# Nanobody designs against a DUF5615 family PIN-like protein

The target was a DUF5615 family PIN-like protein from Bacteroidota, possibly a single domain of the full protein.

Target sequence: MKILFDQNISFRLVNRVKDIFPLAHQVREVGIENFSDREIWLYAQKENYIIVTFDSDFYDFSVIWGQPPKIILIKSFNQTSDNIEGLLRKHLKTIHAFSEDEELACLEIIDRASKK

Starting nanobody (VHH) sequence: QVQLVESGGGLVQAGGSLRLSCAASGITFRLAFMAWYRQDPGKQRALVARILQVGMTKYDDSVKGRFTISRDNAKNTVHLQMNSLKPEDTAVYYCNAREIGSEEDYWGQGTQVTVSS

Predicted structure:
């Protein structure tokens, strides 16, 4: 599966998860950092990316227009690269099942910051 | 070894047209996104137009409807057709390239565009 990380997700994180998402890029790596959210949506649709984002605007697009592209929305108060990497690895099986689902347009990954 | 060579700049009267060209070598052009930037004295380079490897384009609002970016993958060239030129379009124009999966920008040496009133 091809993962497109939005601009708010650090390039350092993208590099660290290449073992589980070898085709992952951040929006700057595909030349669309100057594009609107709607234009990024259309790029992801055309190029068969799943968008990983903190931005609920992409969730709203999935409600209005469906898939493709699929959206993974991460809801966390702790947006450090270490924490987000941990969330992606923890939910890796769910992400793979979601990527193969023919109906679901959005997956929400909710981080409950009050743990351990 | 990446080389970007601009041509087509010059002096033109307001309302006229110019066609900028950029020949690229040392990159995998089909995987590159190409752009034109402009630079005014004392300012940072500003995006004028970009064309992705897949053909999607982005324009600065000030040039929409007047400028058209295009690419020829067979000749490894990118073009900027500049119509209805205004004195405000006077600047040095730079070709820019970046390959998919990279943050590294490559730049040409620039070509002067001068629009006289």
């Amino acid at each position: 599966m091809k993962i497109l990380f939005d601009q708010n997700i650090s390039f350092r994180l993208v590099n660290r998860v290449k073992d589980i998402f070898p085709l992952a890029h951040q929006v700057r790596e595909v030349g669309i950092e100057n594009f609107s959210d709607r234009e990024i949506w259309l790029y992801a649709q055309k190029e068969n990316y799943i968008i990983v984002t903190f931005d609920s605007d992409f969730y709203d697009f999935s409600v209005i227009w469906g898939q493709p592209p699929k959206i993974i929305l991460i809801k966390s108060f702790n947006q450090t690269s270490d924490n987000i990497e941990g969330l992606l690895r923890k939910h890796l099986k769910t992400i793979h099942a979601f990527s193969e689902d023919e109906e679901l347009a959005c997956l929400e990954i909710i981080d409950r910051a009050s743990k351990k | 070894q990446v080389q970007l060579v601009e041509s087509g700049g010059g002096l033109v009267q307001a309302g006229g047209s110019l066609r900028l060209s950029c020949a690229a070598s040392g990159i995998t052009f089909r995987l590159a996104f190409m752009a034109w930037y402009r630079q005014d004295p004392g300012k940072q380079r500003a995006l004028v137009a970009r064309i992705l490897q897949v053909g999607m384009t982005k324009y600065d609002d000030s040039v929409k409807g007047r400028f058209t970016i295009s690419r020829d993958n067979a000749k490894n060239t990118v073009h900027l057709q500049m119509n209805s030129l205004k004195p405000e379009d006077t600047a040095v124009y730079y070709c820019n390239a970046r390959e998919i999966g990279s943050e590294e920008d490559y730049w040409g040496q620039g070509t002067q565009v001068t629009v006289s009133s």

The site ran from the target's strand residue H25, through a helical stretch at R28 to V30 and a loop at G31 to S36, to a helix bearing E39, Y43, K46 and E47. At the start, the nanobody's CDR2 lay against the loop and that last helix, while CDR1 and CDR3 met the region around R28 to V30. Numbering is sequential along each chain and follows no antibody scheme.

All structures and outcomes here were computed, and none was measured in the lab. Each design was made from, and compared with, the best one so far, called the parent. Changes always refer to nanobody residues.

## Design 1: F33->L + R50->M + L52->I

In CDR1, F33 rested on the target's E29, V30 and G31. In CDR2, R50 touched target G31 and formed a salt bridge with E33, while L52 lay against G31, I32, F35 and Y43. The combination was predicted to weaken binding and was dropped.

L33 retained only target V30, M50 only G31, and I52 only I32 and Y43. Other contacts shifted too, including a new hydrogen bond from nanobody Q53 to target Y43. Methionine cannot form a salt bridge, a plausible cost, though no change was tested alone.

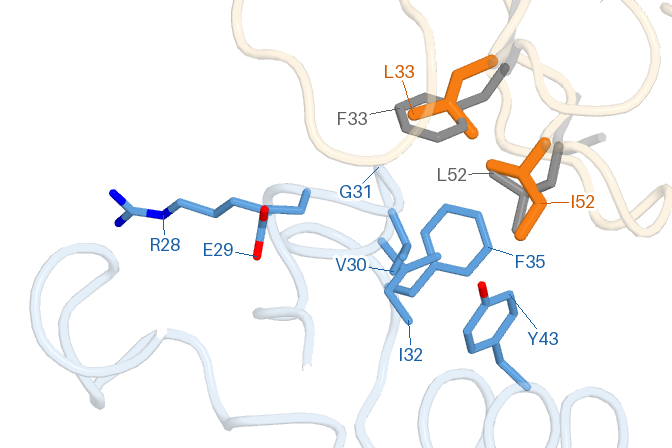
L52->I and F33->L near target V30, G31, I32 and Y43, with old side chains in gray, new ones in orange and target residues in blue. Each close-up shows one of several predicted models, with close polar atoms joined by dashes; the text follows the consensus of the predictions, so the two can differ.

## Design 2: R50->K + V54->I

R50 paired with target E33, while V54, also in CDR2, touched E47 and made a backbone hydrogen bond to K46. This design came out ahead in the prediction and became the parent.

K50 kept the salt bridge and added hydrogen bonds to target N34 and the backbone of G31. I54 lay against Y43 and E47. Lysine's compact charged tip may fit the loop better, and isoleucine's extra carbon may help it reach the tyrosine ring. Either or both could explain the gain.

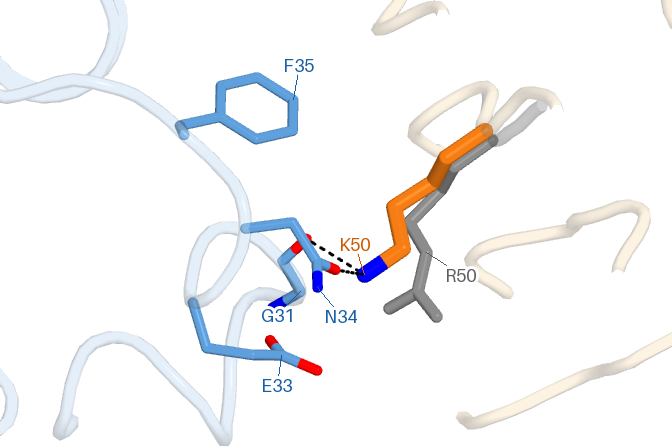
R50->K beside target G31, E33, N34 and F35.

## Design 3: F33->T + L52->I + G101->F

F33 covered target E29 to G31, and L52 sat against G31, I32, F35 and Y43. In CDR3, G101 made a backbone-to-backbone hydrogen bond with target E29. The predicted effect was positive, and all three changes were carried forward.

T33 only grazed target V30 and G31, while I52 kept leucine's partners. F101 preserved the backbone bond and laid its ring against H25 and V30, and nanobody M56 gained contact with target E39. The added ring contact was an attractive explanation, but this design could not separate it from the other changes.

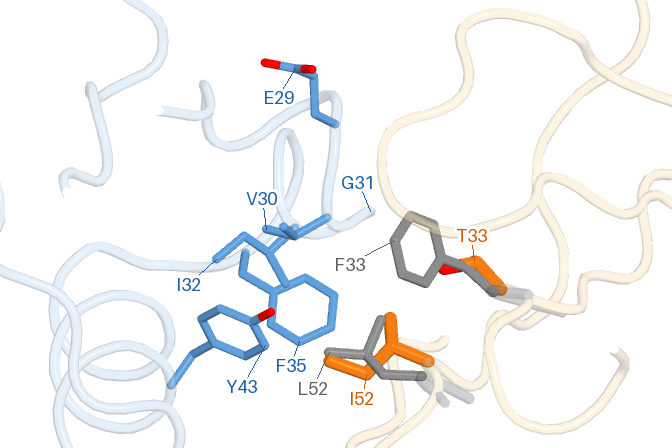
L52->I and F33->T near target V30, G31, I32, F35 and Y43.

## Design 4: T33->I + M56->K + F101->G

T33 lightly touched target V30 and G31, M56 in CDR2 lay across F35, E39 and Y43, and F101 covered H25 and V30. The design fell far behind the parent in the prediction.

The complex was too uncertain for contacts to be read. Removing the ring at 101 while placing a charge beside two target aromatics may have undermined both ends of the interface.

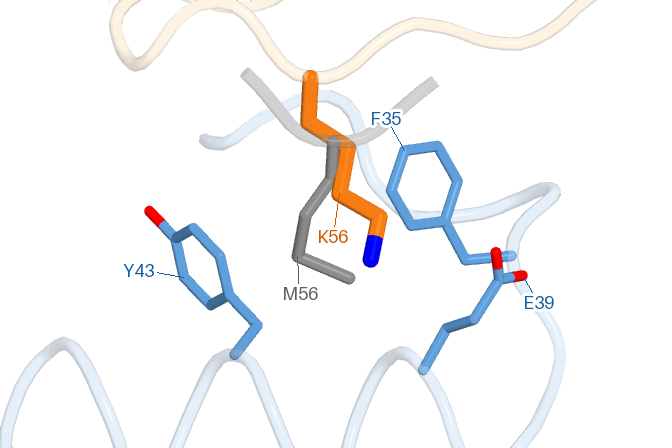
M56->K near target F35, E39 and Y43.

## Design 5: F101->S

F101 rested on target H25 and V30 and bonded through its backbone to E29. Serine here was predicted to weaken binding, so phenylalanine stayed.

S101 formed a hydrogen bond to target H25 but lost the packing and the E29 bond. As a lone change, it suggested that a small polar contact could not replace what the ring provided.

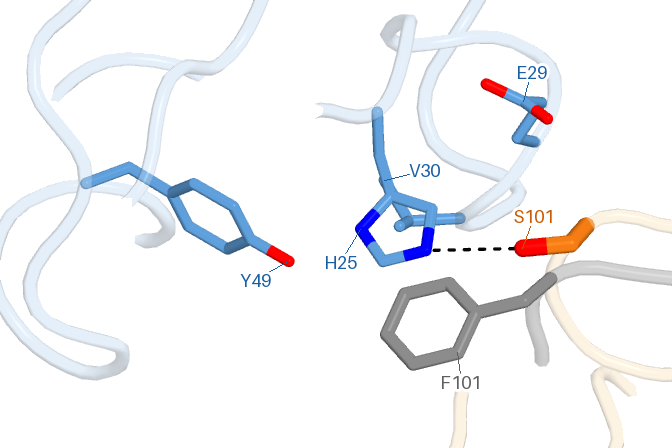
F101->S near target H25, E29, V30 and Y49.

## Design 6: R98->N

In this parent, R98 in CDR3 donated a hydrogen bond to the backbone of target R28. The predicted effect of asparagine was negative, and it was not kept.

N98 made no consistent contact with the target. It was probably too short to span the gap, and it also lacked a positive charge to complement the nearby target E33.

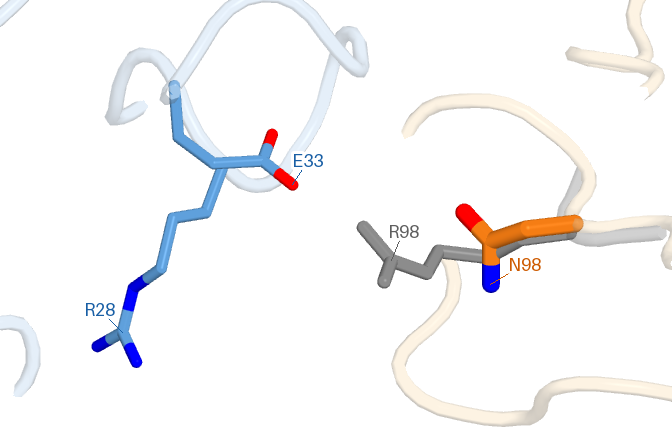
R98->N near target R28 and E33.

## Design 7: L31->R

L31 in the nanobody's CDR1 had no stable contact with the target. Arginine was predicted to strengthen binding, and this design became the parent.

R31 made no stable contact either, so the contacts did not explain the gain. Longer-range attraction to the site's glutamates or an effect on CDR1 shape was possible, but neither was demonstrated.

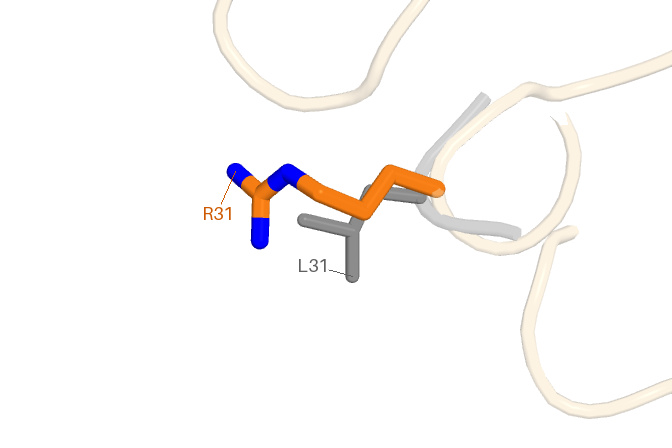
L31->R, with no target residue close enough to be drawn.

## Design 8: R98->D

In the new parent, R98 formed a salt bridge with target E33. Aspartate was predicted to weaken binding greatly and was discarded.

D98 had no lasting target contact. Like asparagine, it shortened the side chain and removed the positive charge. It also placed a negative charge near E33, which probably added repulsion.

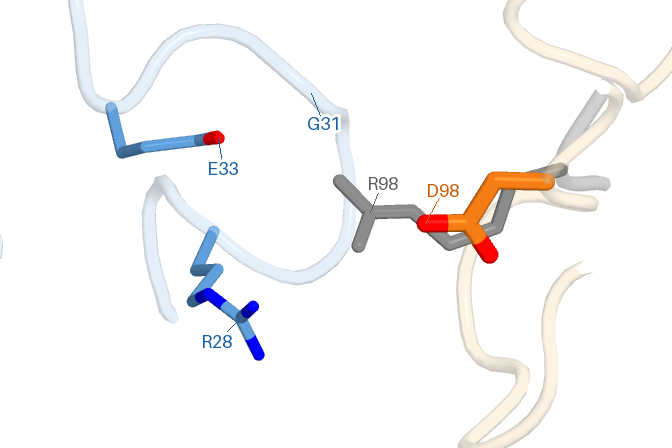
R98->D near target R28, G31 and E33.

## Design 9: T33->F + K50->H + F101->Y

T33 grazed target V30 and G31, K50 bonded to G31, E33 and N34, and F101 covered H25 and V30. The design came out behind in the prediction, leaving the parent in place.

F33 packed against target V30 and G31, and Y101 kept phenylalanine's contacts while also packing on E29. H50, however, only brushed G31 and F35. Nanobody I52 lost target I32, and nanobody K58 lost N34. Losing lysine's polar bonds was a likely cost, although the other changes could have contributed.

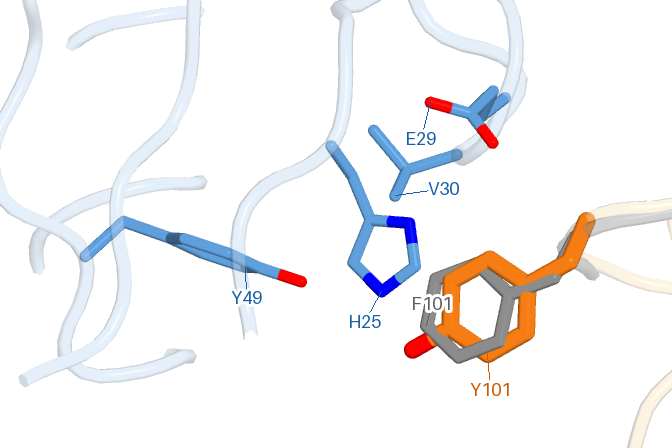
F101->Y near target H25, E29, V30 and Y49.

## Design 10: K50->Q

K50 made a salt bridge with target E33 and hydrogen bonds to N34 and the G31 backbone. With glutamine, the predicted effect was negative, and lysine was retained.

Q50 preserved both hydrogen bonds, and nanobody framework residue L47 gained contact with target N34, but the salt bridge was gone. This single change pointed to the charge itself as valuable at position 50.

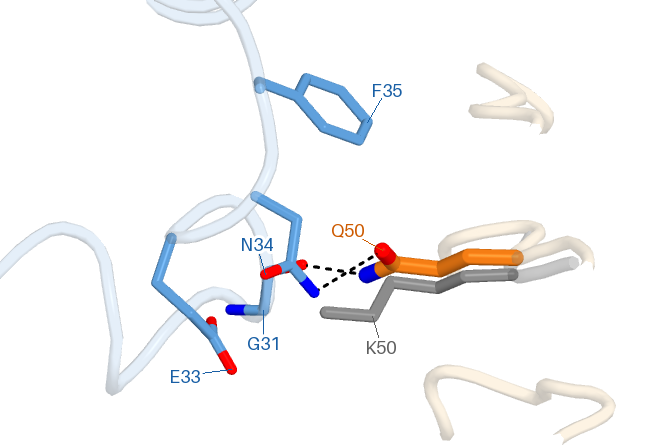
K50->Q beside target G31, E33, N34 and F35.

## Design 11: A32->S + D105->E

Neither A32 in CDR1 nor D105 in CDR3 consistently touched the target in the parent. Predicted binding was about unchanged, and the parent stayed.

S32 and E105 also lacked stable contacts, as might be expected for conservative changes outside the contact surface.

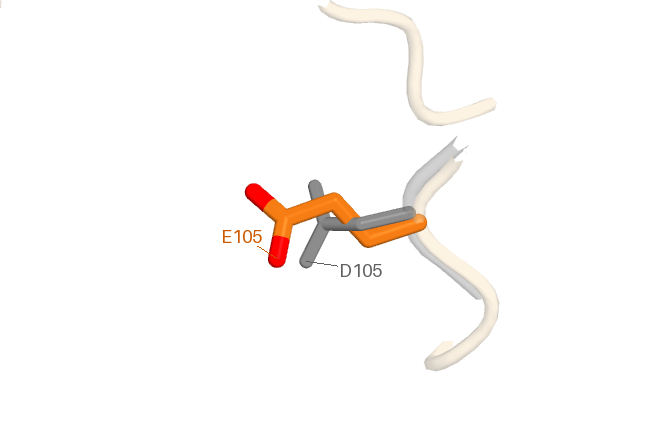
D105->E, with no target residue near enough to be shown.

## Design 12: A32->S

Here A32, which had no regular target partner, was changed alone. The design came out level with the parent in the prediction and was not adopted.

S32 found no partner. Nanobody K58 lost its contact with target N34, suggesting that this particular contact mattered little.

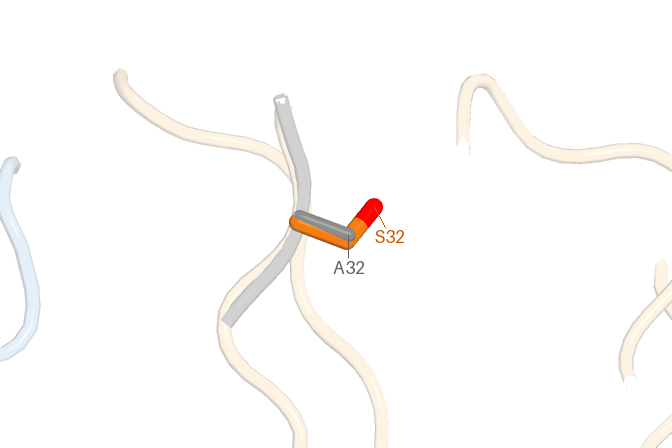
A32->S, with no target residue within drawing range.

## Design 13: Q53->I + I100->M + F101->L

Q53 in CDR2 lightly touched target V30, Y43 and E47. In CDR3, I100 rested on target V30, and F101 on H25 and V30. The predicted effect was strongly negative, and the changes were dropped.

I53 had no stable contact, and M100 only skimmed target E29 and V30. L101 kept H25 and the backbone bond to E29 but lost V30, while nanobody M56 lost target E39. Loosening the cover over V30 from two positions at once may have been costly, even though both stayed hydrophobic.

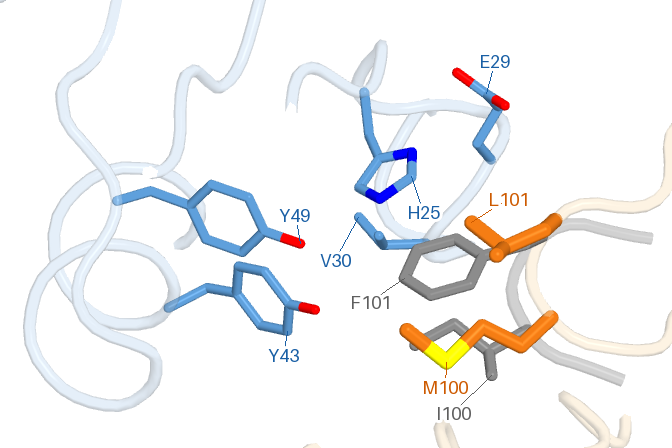
F101->L and I100->M near target H25, E29, V30 and Y43.

## Design 14: M56->S + F101->R + E103->V

M56 lay across target F35, E39 and Y43, F101 covered H25 and V30, and E103 in CDR3 just reached F11. This set was predicted to weaken binding sharply and was not kept.

No reliable binding arrangement emerged. As in design 4, the hydrophobic side chains at 56 and 101 were replaced together, a plausible common cause that left their separate roles unresolved.

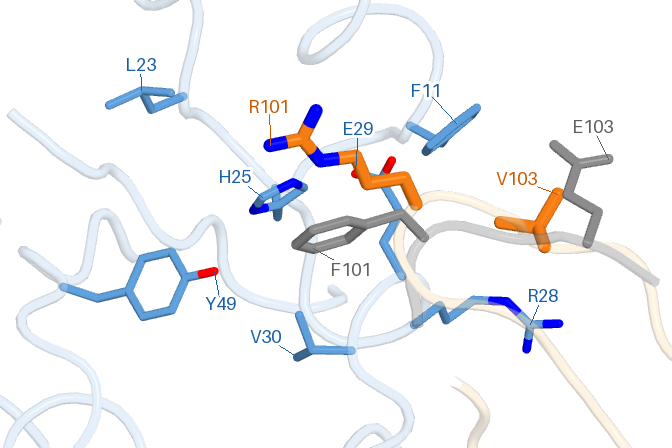
F101->R and E103->V near target F11, H25, R28, E29 and V30.

## Design 15: K50->R + I52->L + F101->G

These changes restored three starting residues. K50 had bonded to target G31, E33 and N34, I52 had touched G31, I32, F35 and Y43, and F101 had covered H25 and V30. The design came out far behind in the prediction, so the parent stood.

R50 only grazed the target loop, L52 lost G31, and G101 kept just the backbone bond to E29. New contacts from nanobody L47 to target N34 and from nanobody E103 to target F11 evidently did not compensate. Arginine's failure to recover its original salt bridge suggested that positive charge alone did not guarantee a fit.

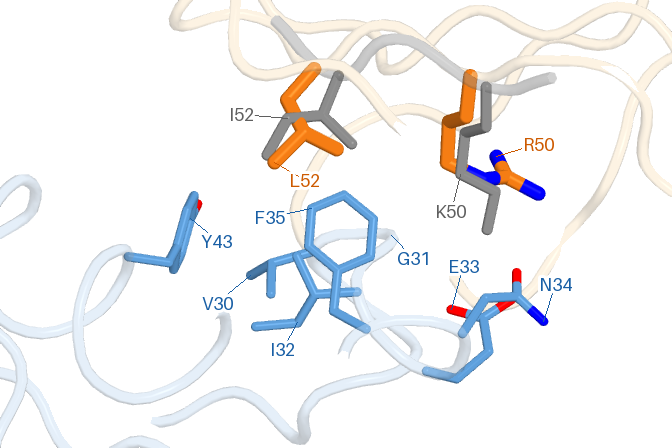
I52->L and K50->R near target G31, I32, E33, N34, F35 and Y43.

## Design 16: K58->D + R98->K

K58 in CDR2 lay against target N34 and F35 and formed a salt bridge with E39, while R98 paired with E33. The predicted effect was large and negative, and neither change was kept.

D58 touched only target F35, K98 had no stable contact, and nanobody K50 lost its hydrogen bond to N34. Aspartate probably repelled E39, and lysine may have lacked arginine's reach, but their shares of the loss were unknown.

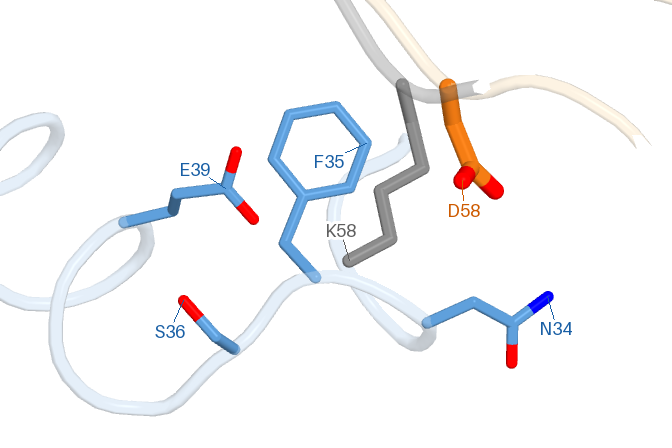
K58->D near target N34, F35, S36 and E39.

## Design 17: I52->L + R98->E

I52 sat against target G31, I32, F35 and Y43, and R98 formed its salt bridge with E33. The pair was predicted to weaken binding severely and was set aside.

The nanobody could not be placed on the target with confidence. Charge reversal at 98 was the likelier cause, since aspartate alone had carried a large predicted penalty and leucine at 52 had been accommodated in earlier parents.

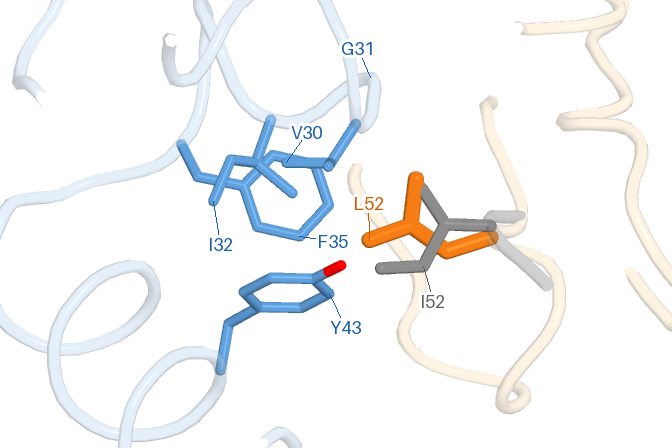
I52->L, laid onto the earlier design's pose, near target G31, I32, F35 and Y43.

## Design 18: Q53->E + F101->T

Q53 brushed target V30, Y43 and E47, while F101 covered H25 and V30 and bonded to the E29 backbone. This design came out behind in the prediction and was dropped.

Neither E53 nor T101 held a target contact, although nanobody I100 picked up target H25 and E29. The result resembled that for serine at 101, but a new negative charge near target E47 might also have contributed.

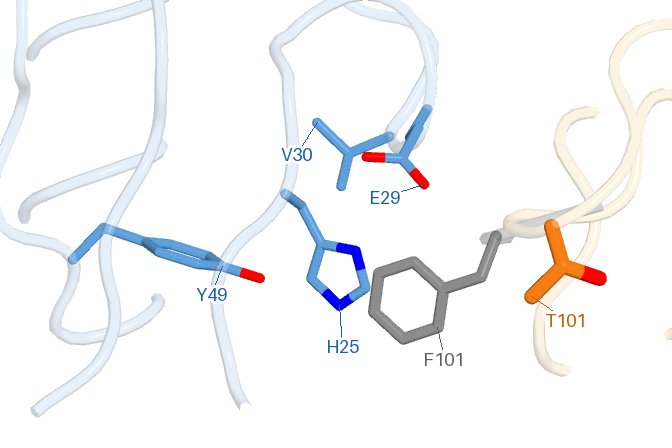
F101->T near target H25, E29, V30 and Y49.

## Design 19: I54->L + T57->S + F101->Y

In CDR2, I54 rested on target Y43, K46 and E47, and T57 lightly touched F35 and E39. F101 covered target H25 and V30. The changes were predicted to weaken binding, and the parent was retained.

L54 kept the same partners, and S57 only grazed target F35. Y101 kept phenylalanine's contacts, adding packing on E29 and a hydrogen bond to Y49, while nanobody K50 gained target F35. The contacts did not explain the decline, a reminder that added contacts need not improve predicted binding.

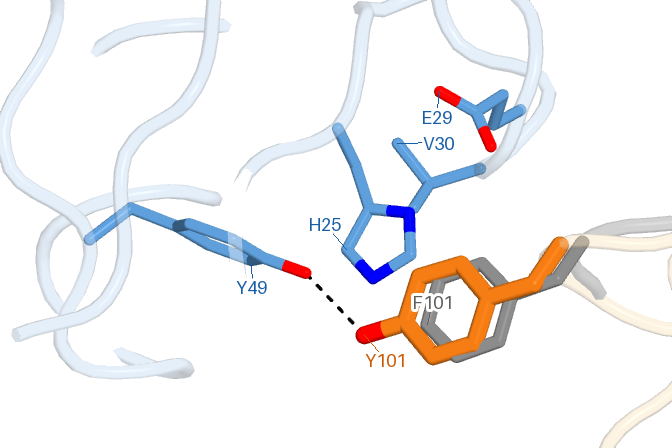
F101->Y beside target H25, E29, V30 and Y49.

## The final design

The best overall was design 7, carrying L31->R + F33->T + R50->K + L52->I + V54->I + G101->F relative to the start. It came out far ahead of the starting nanobody in the prediction, with a moderately confident modelled interface.

Final sequence: QVQLVESGGGLVQAGGSLRLSCAASGITFRRATMAWYRQDPGKQRALVAKIIQIGMTKYDDSVKGRFTISRDNAKNTVHLQMNSLKPEDTAVYYCNAREIFSEEDYWGQGTQVTVSS

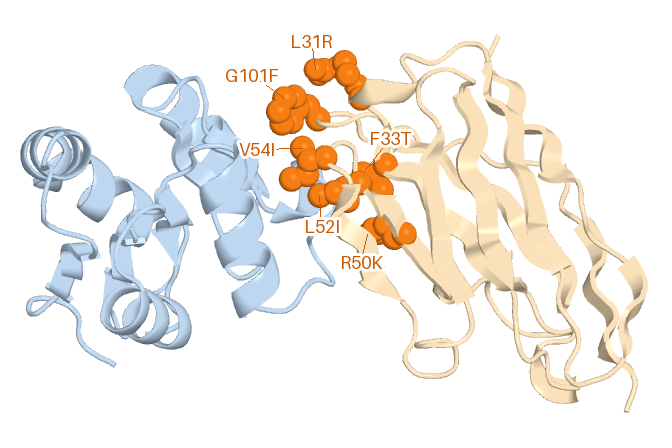
The final complex, with the target in pale blue, the nanobody in pale orange and side chains that differ from the start as orange spheres.

## What this target wants from a binder

The predictions favored positive side chains facing the target's glutamates: nanobody K50 and R98 at target E33, and nanobody K58 at target E39. Single changes supported lysine at 50 and arginine at 98, whereas 58 was only changed alongside another position. Arginine at 31 was also favored, without a visible contact to explain it.

They also favored hydrophobic cover in two places. Nanobody I52, I54 and M56 surrounded target Y43, with I52 and M56 also reaching F35, though the evidence for each came from combined changes. Nanobody I100 and F101 covered target V30, with F101 adding ring contact to H25 and a backbone bond to E29. No replacement for F101 came out ahead, although only serine was tested alone.

The predictions argued against acidic or short side chains at 98, a neutral residue at 50, small polar residues at 101, and removing the hydrophobic side chains at 56 and 101 together. Conservative changes at 32 and 105 made little predicted difference.